Client: The target is the Immunity protein Imm33 domain-containing protein from Chitinimonas sp. BJB300: MKHYRLEKNHIRPLAEGHGLAMVSDMVTVEGYTVAYMYRDEPEDADDSGWRFFAGNESDAYIDNAKNFSLLDVNVIANYDETIIPLLDSPVGSAFDKGEEGETFYDVSE
The starting binder, a nanobody numbered straight along the chain shown, is: QVQLVESGGGLVQPGRSLRLSCAASGYIFKYNRRAWYRQAPGKQRELVASIISPSFINYADSVKGRFTISRDNGKNTVYLQMNSLKPEDTAVYYCNVAAPPYWGQGTQVTVSS
Every structure and every outcome discussed here is computed, not measured, so any binding effect may turn out to be mistaken. The starting design is the first incumbent. What does P to N at position 100, in CDR3, do to it?

Consultant: The mutant is strongly disfavored by the calculation, so the incumbent stays. In the incumbent, the binder's P100 rests against V107 and S108 of the target. N100 loses both and only grazes E109, while the neighboring A99 gives up its contact with the target's Y38. A likely reason is that proline's rigid ring holds a shape that the flexible asparagine does not.

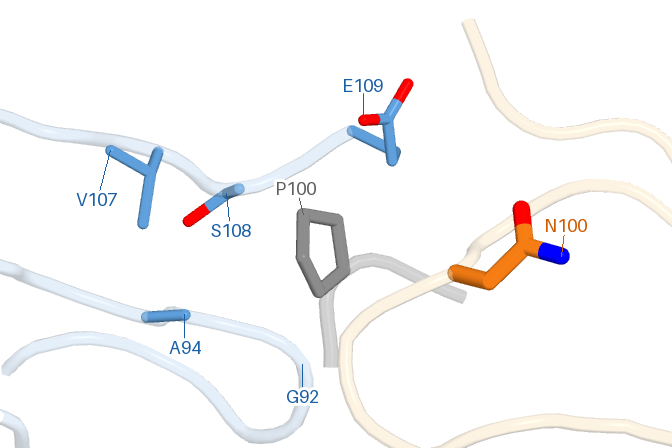
Close-up of P to N at position 100, with the old side chain gray, the new one orange and target residues G92, A94, V107, S108 and E109 blue. Dashes in these pictures mark polar contacts in a single prediction; the text follows the consensus of the predictions, so the two can differ.

Client: Next is a double mutant in CDR2: I to V at position 52 together with S to T at position 53. How does it compare?

Consultant: It comes out behind in the prediction, and neither mutation is kept. V52 still touches the target's M22, as I52 does. S53 uses its side chain to hydrogen-bond the backbone of I62 and also lies against that residue; T53 drops the bond and has only a slight contact there. Nearby, the binder's F56 picks up E43 but leaves A65 and F68. These losses probably matter, though the pair can't be separated.

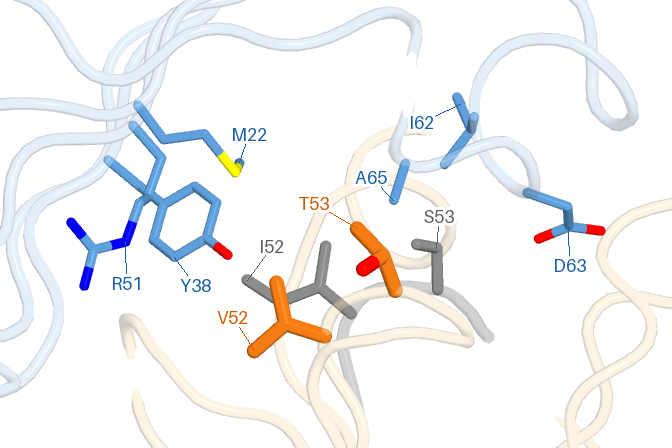
Close-up of I to V at position 52 and S to T at position 53, with target residues M22, Y38, R51, I62, D63 and A65.

Client: What about P to H at position 100, again on the starting design?

Consultant: This mutant is predicted to bind far worse than the incumbent, which remains in place. H100 makes only faint contact with V107 and E109, where P100 sits firmly against V107 and S108. A98 gains a contact with the target's Y38, but S53 no longer rests on I62. Histidine is larger and more flexible than proline, which may be why it fails to settle in the same spot.

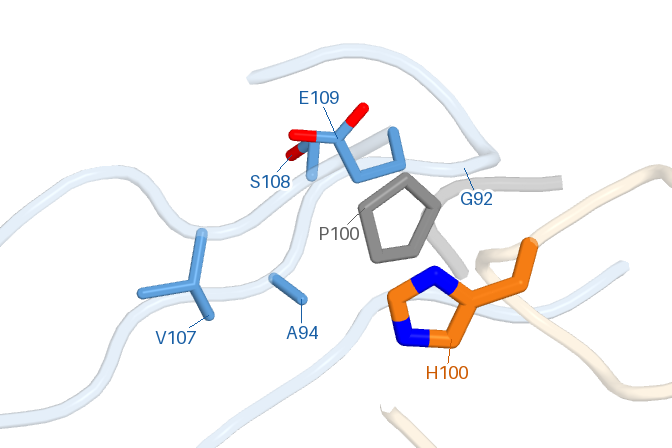
Close-up of P to H at position 100, with target residues G92, A94, V107, S108 and E109.

Client: Now CDR1. What happens with Y to R at position 31?

Consultant: By the score, this mutant is far inferior, so Y31 is retained. In the incumbent, the backbone of Y31 hydrogen-bonds Y38, and its side chain lies against F53, E57 and I62 while hydrogen-bonding the backbone of E57. For R31 the modelling yields no placement worth trusting, so its contacts can't be read. The likely cost is the aromatic ring, which arginine lacks.

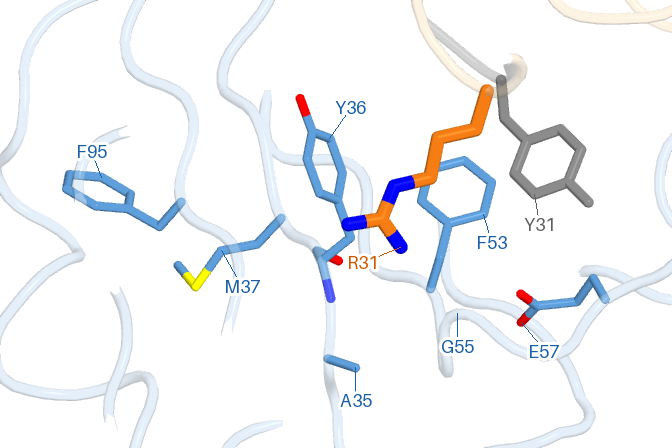
Close-up of Y to R at position 31, the mutant laid onto the earlier design's pose, with target residues A35, Y36, M37, F53, G55, E57 and F95.

Client: And S to D at position 53, in CDR2?

Consultant: The calculation disfavors it heavily, and the incumbent is unchanged. S53 is the small residue that hydrogen-bonds the backbone of I62 and sits on its side chain. With D53, no reliable arrangement of the complex emerges. One plausible cause is charge: aspartate is negative, and the target has its own acid, D63, right beside I62.

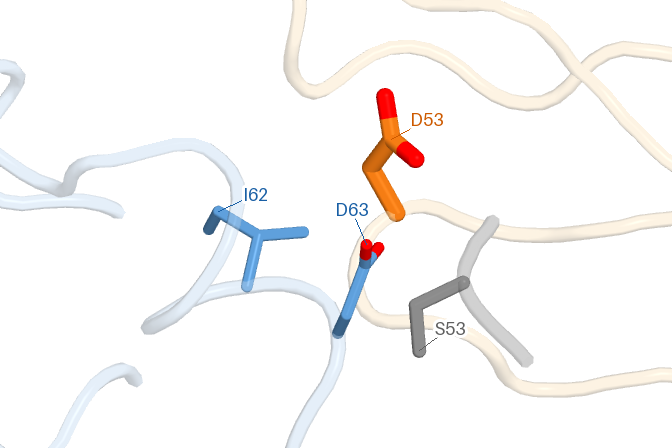
Close-up of S to D at position 53, the mutant laid onto the earlier design's pose, with target residues I62 and D63.

Client: Does Y to Q at position 31 change the picture in CDR1?

Consultant: It is predicted to bind far worse, and Y31 stays. Again the model can't place the mutant with confidence, so nothing can be said about what Q31 touches. Glutamine can hydrogen-bond, as tyrosine can, but it has no aromatic ring to lay against F53 and I62. That shortfall is a reasonable inference for the result.

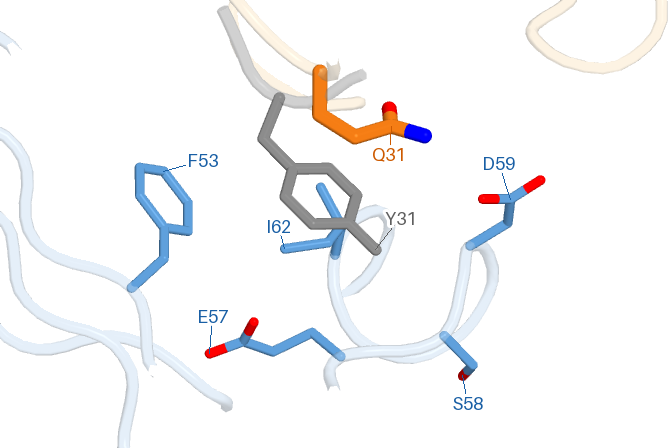
Close-up of Y to Q at position 31, the mutant laid onto the earlier design's pose, with target residues F53, E57, S58, D59 and I62.

Client: How does S to A at position 55, in CDR2, fare?

Consultant: This mutant comes out ahead in the prediction and becomes the new incumbent, carrying A55 forward. S55 touches only A65 of the target, whereas A55 lies against D63, N64 and A65. The change removes a hydroxyl and leaves a small nonpolar methyl, which probably suits close packing beside A65.

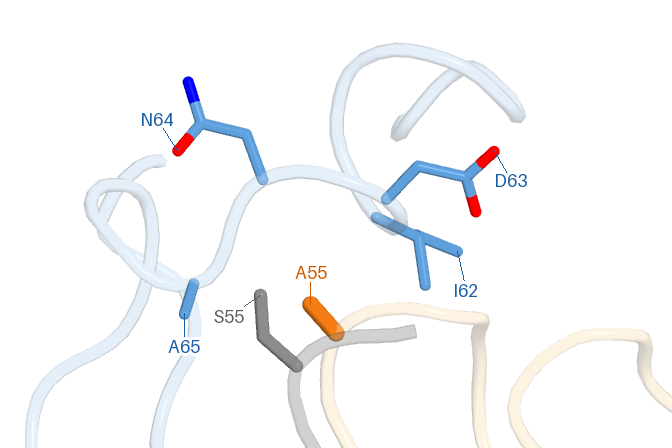
Close-up of S to A at position 55, with target residues I62, D63, N64 and A65.

Client: On that incumbent, what does A to H at position 55 do?

Consultant: The mutant is inferior by a wide margin in the score, so A55 remains. The alanine sits close to D63, N64 and A65, and with H55 the modelling finds no dependable pose. Size is the simplest explanation: an imidazole ring needs far more room than a methyl group.

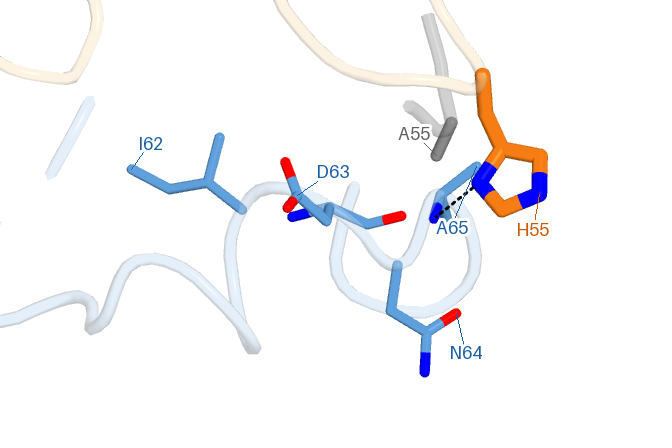
Close-up of A to H at position 55, with target residues I62, D63, N64 and A65.

Client: The next mutant joins S to I at position 53 with F to L at position 56, both in CDR2. What is the result?

Consultant: It is disfavored by the calculation, and both mutations are dropped. I53 reaches M22, I62 and F68 but gives up the side-chain hydrogen bond to the backbone of I62. L56 keeps M22 yet leaves A65 and F68, which F56 covers. A55 also loses D63 and N64. In CDR1, F29 gains D96, and Y31 gains Y36 while trading its hydrogen bond to the backbone of E57 for one to that of G55. Lost polar and aromatic contacts may outweigh the gains, but the two mutations can't be judged apart.

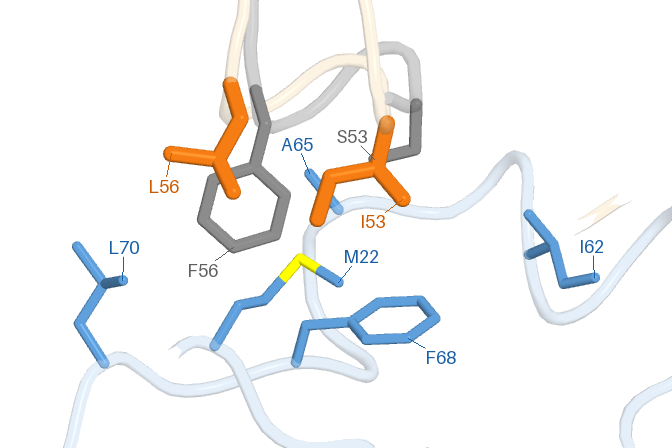
Close-up of S to I at position 53 and F to L at position 56, the old binder laid onto the new pose, with target residues M22, I62, A65, F68 and L70.

Client: What about R to L at position 33, in CDR1?

Consultant: It falls far behind in the prediction, leaving the incumbent as it is. R33 forms a salt bridge with the target's D40 and lies against it, while its backbone hydrogen-bonds Y38. No trustworthy pose comes back for L33. Leucine carries no charge, so it can't answer D40, and that is the probable reason.

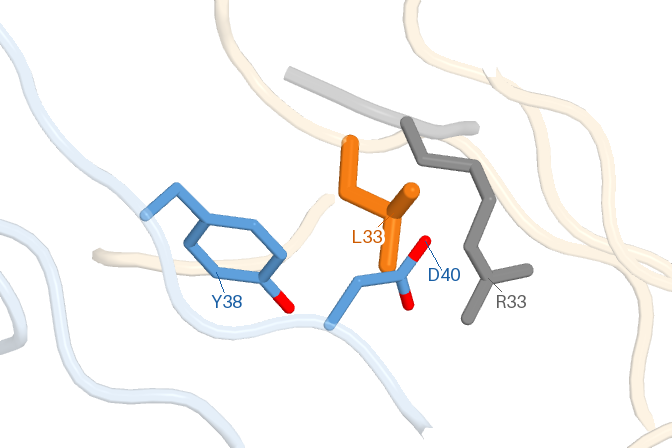
Close-up of R to L at position 33, with target residues Y38 and D40.

Client: Consider a double mutant: F to N at position 29 in CDR1 and P to V at position 54 in CDR2.

Consultant: The pair is favored by the calculation, so N29 and V54 both enter the incumbent. Their own contacts hold steady: residue 29 still meets Y36, and residue 54 still meets D63. Around them, Y31 and N32 gain contact with Y36, and Y31 swaps its hydrogen bond from the backbone of E57 to that of G55. P100 loses V107. These shifts don't clearly explain the gain, nor show which mutation brings it.

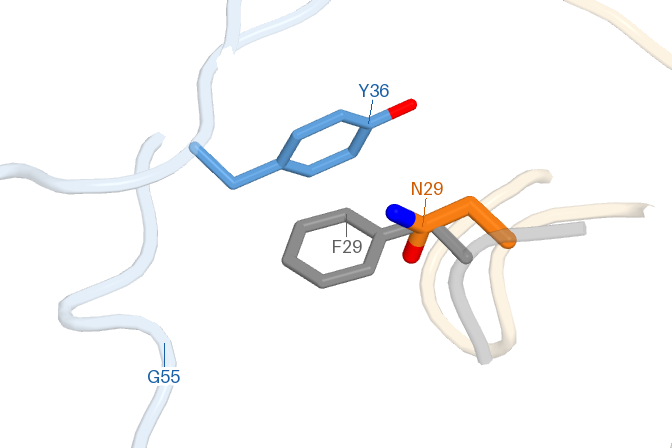
Close-up of F to N at position 29, with target residues Y36 and G55.

Client: With those in place, how does N to S at position 32, in CDR1, score?

Consultant: It is level with the incumbent in the prediction, so N32 is kept. N32 hydrogen-bonds Y36 and lies against Y36 and Y38; the shorter S32 has only marginal contact with either. Meanwhile, P100 gains A94 and V107. Gains at one end may be offsetting losses at the other.

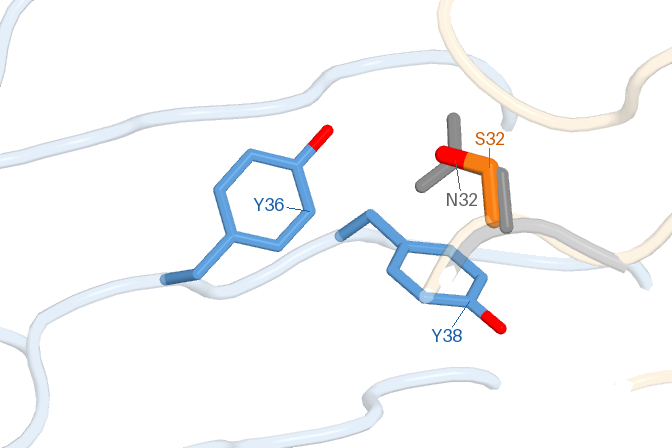
Close-up of N to S at position 32, with target residues Y36 and Y38.

Client: Position 100 again, this time P to V?

Consultant: The mutant is predicted to bind far worse, and P100 stays. P100 rests on S108 in this incumbent, while V100 merely brushes E109. A98 gains Y38 as A99 loses it. Valine is nonpolar, so polarity alone can't explain the results here. The absence of proline's rigid ring fits N, H and V alike.

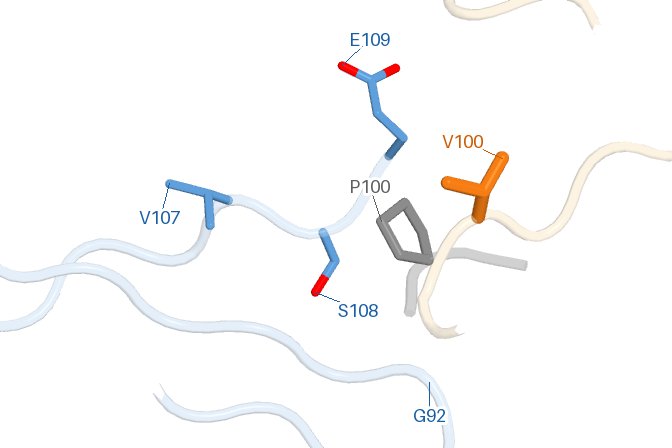
Close-up of P to V at position 100, with target residues G92, V107, S108 and E109.

Client: And A to S at position 55, which restores the original residue in the present incumbent?

Consultant: It is far inferior by the score, so A55 remains. S55 hydrogen-bonds the backbone of D63 and still touches A65, but it loses the packing on D63 and N64. A polar hydroxyl may suit this tight spot less well than a methyl, yet with a hydrogen bond gained, the contacts don't account for so large a drop.

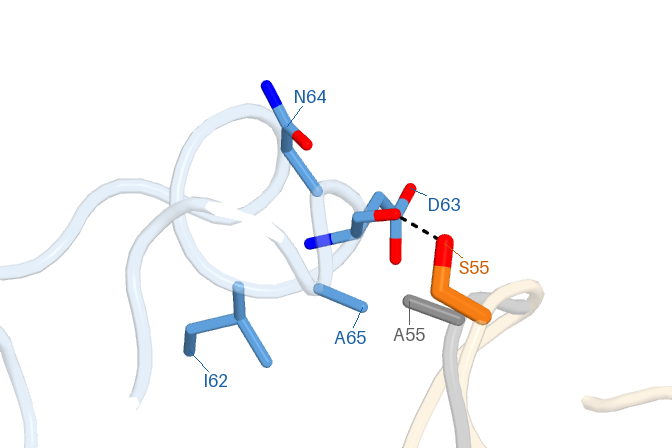
Close-up of A to S at position 55, with target residues I62, D63, N64 and A65.

Client: In CDR3, what does A to R at position 98 do?

Consultant: It is superior by the score, and R98 joins the incumbent. A98 is only marginally in contact with Y38 and D40. R98 forms a salt bridge with D40 and lies against E41, and R33 adds a salt bridge with E43, although it also sits near the target's like-charged R51. N32 loses its contacts with Y36 and Y38. Added positive charge facing an acidic stretch is the likely benefit.

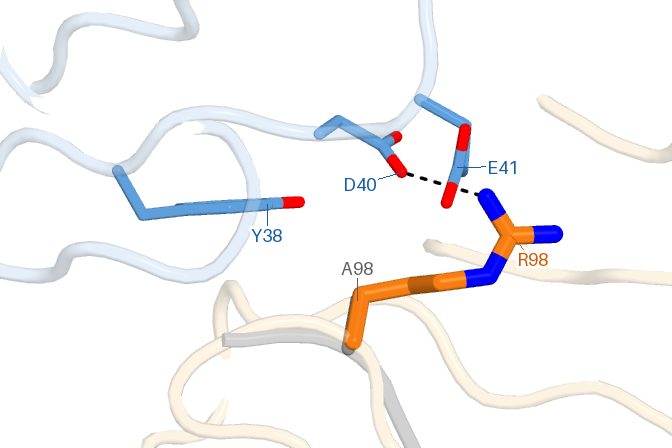
Close-up of A to R at position 98, with target residues Y38, D40 and E41.

Client: What if Y to L at position 31 and R to M at position 33 are made together in CDR1?

Consultant: This mutant is disfavored by a large margin, and the incumbent holds. L31 still covers Y36, F53 and I62 but loses the hydrogen bonds to Y38 and E57. M33 touches Y38 but has no charge for the salt bridges with D40 and E43. Elsewhere, K30 leaves I62, N58 loses its hydrogen bond to E43, and R98 leaves E41. Lost polar and charged contacts probably drive the drop, though this mutant can't apportion it.

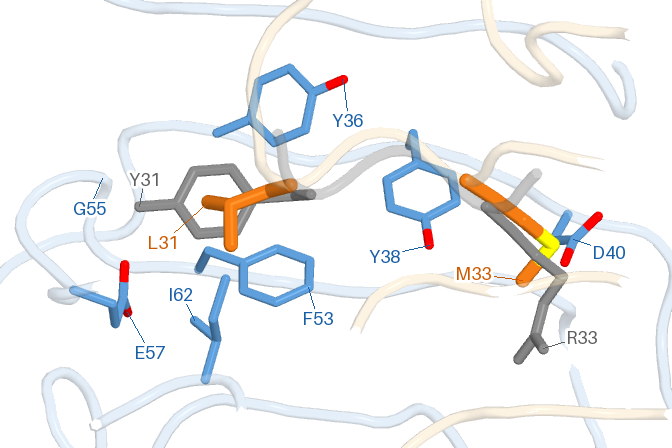
Close-up of Y to L at position 31 and R to M at position 33, with target residues Y36, Y38, D40, F53, G55, E57 and I62.

Client: Which design is best overall, then?

Consultant: The last incumbent, with N29, V54, A55 and R98, is predicted to bind far better than the starting design. Its sequence is: QVQLVESGGGLVQPGRSLRLSCAASGYINKYNRRAWYRQAPGKQRELVASIISVAFINYADSVKGRFTISRDNGKNTVYLQMNSLKPEDTAVYYCNVRAPPYWGQGTQVTVSS

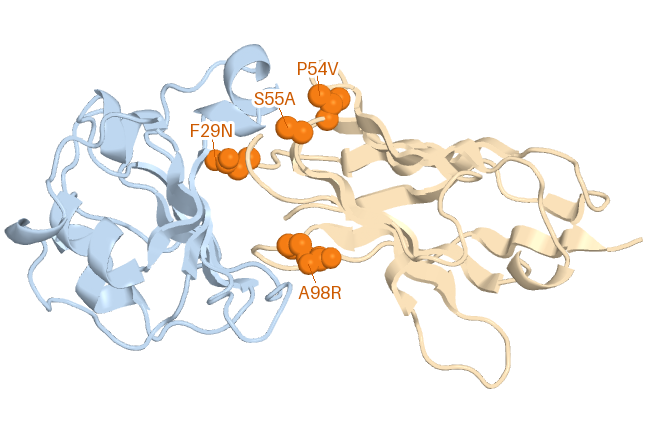
The whole final complex, with the target pale blue, the binder pale orange and the side chains that differ from the start shown as orange spheres.

Client: So what does this target want from a binder?

Consultant: The predictions favor an aromatic residue with a polar tip at position 31, where Y meets F53, E57 and I62; R and Q each fall far behind. They favor positive charge opposite the target's acids: R33 facing D40 and E43, and R98 facing D40. L at position 33 does badly alone. K30, which pairs with D59, is untested.

In CDR2, position 55 wants a small nonpolar side chain: A beats both S and the bulky H. Position 53 favors a small S that can hydrogen-bond the backbone of I62. D is strongly disfavored there, while T and I come out behind only in double mutants, so their share is uncertain. F56 covers M22, A65 and F68, and replacing it with L is likewise tested only in a pair. N29 and V54 are favored together, with the credit unassigned.

In CDR3, keep P100 beside V107 and S108, since N, H and V all drop sharply. Position 32 looks tolerant, with N and S level. Above all, the predictions advise against giving up the ring at 31, the charge at 33 or the proline at 100, and against adding bulk at 55 or negative charge at 53.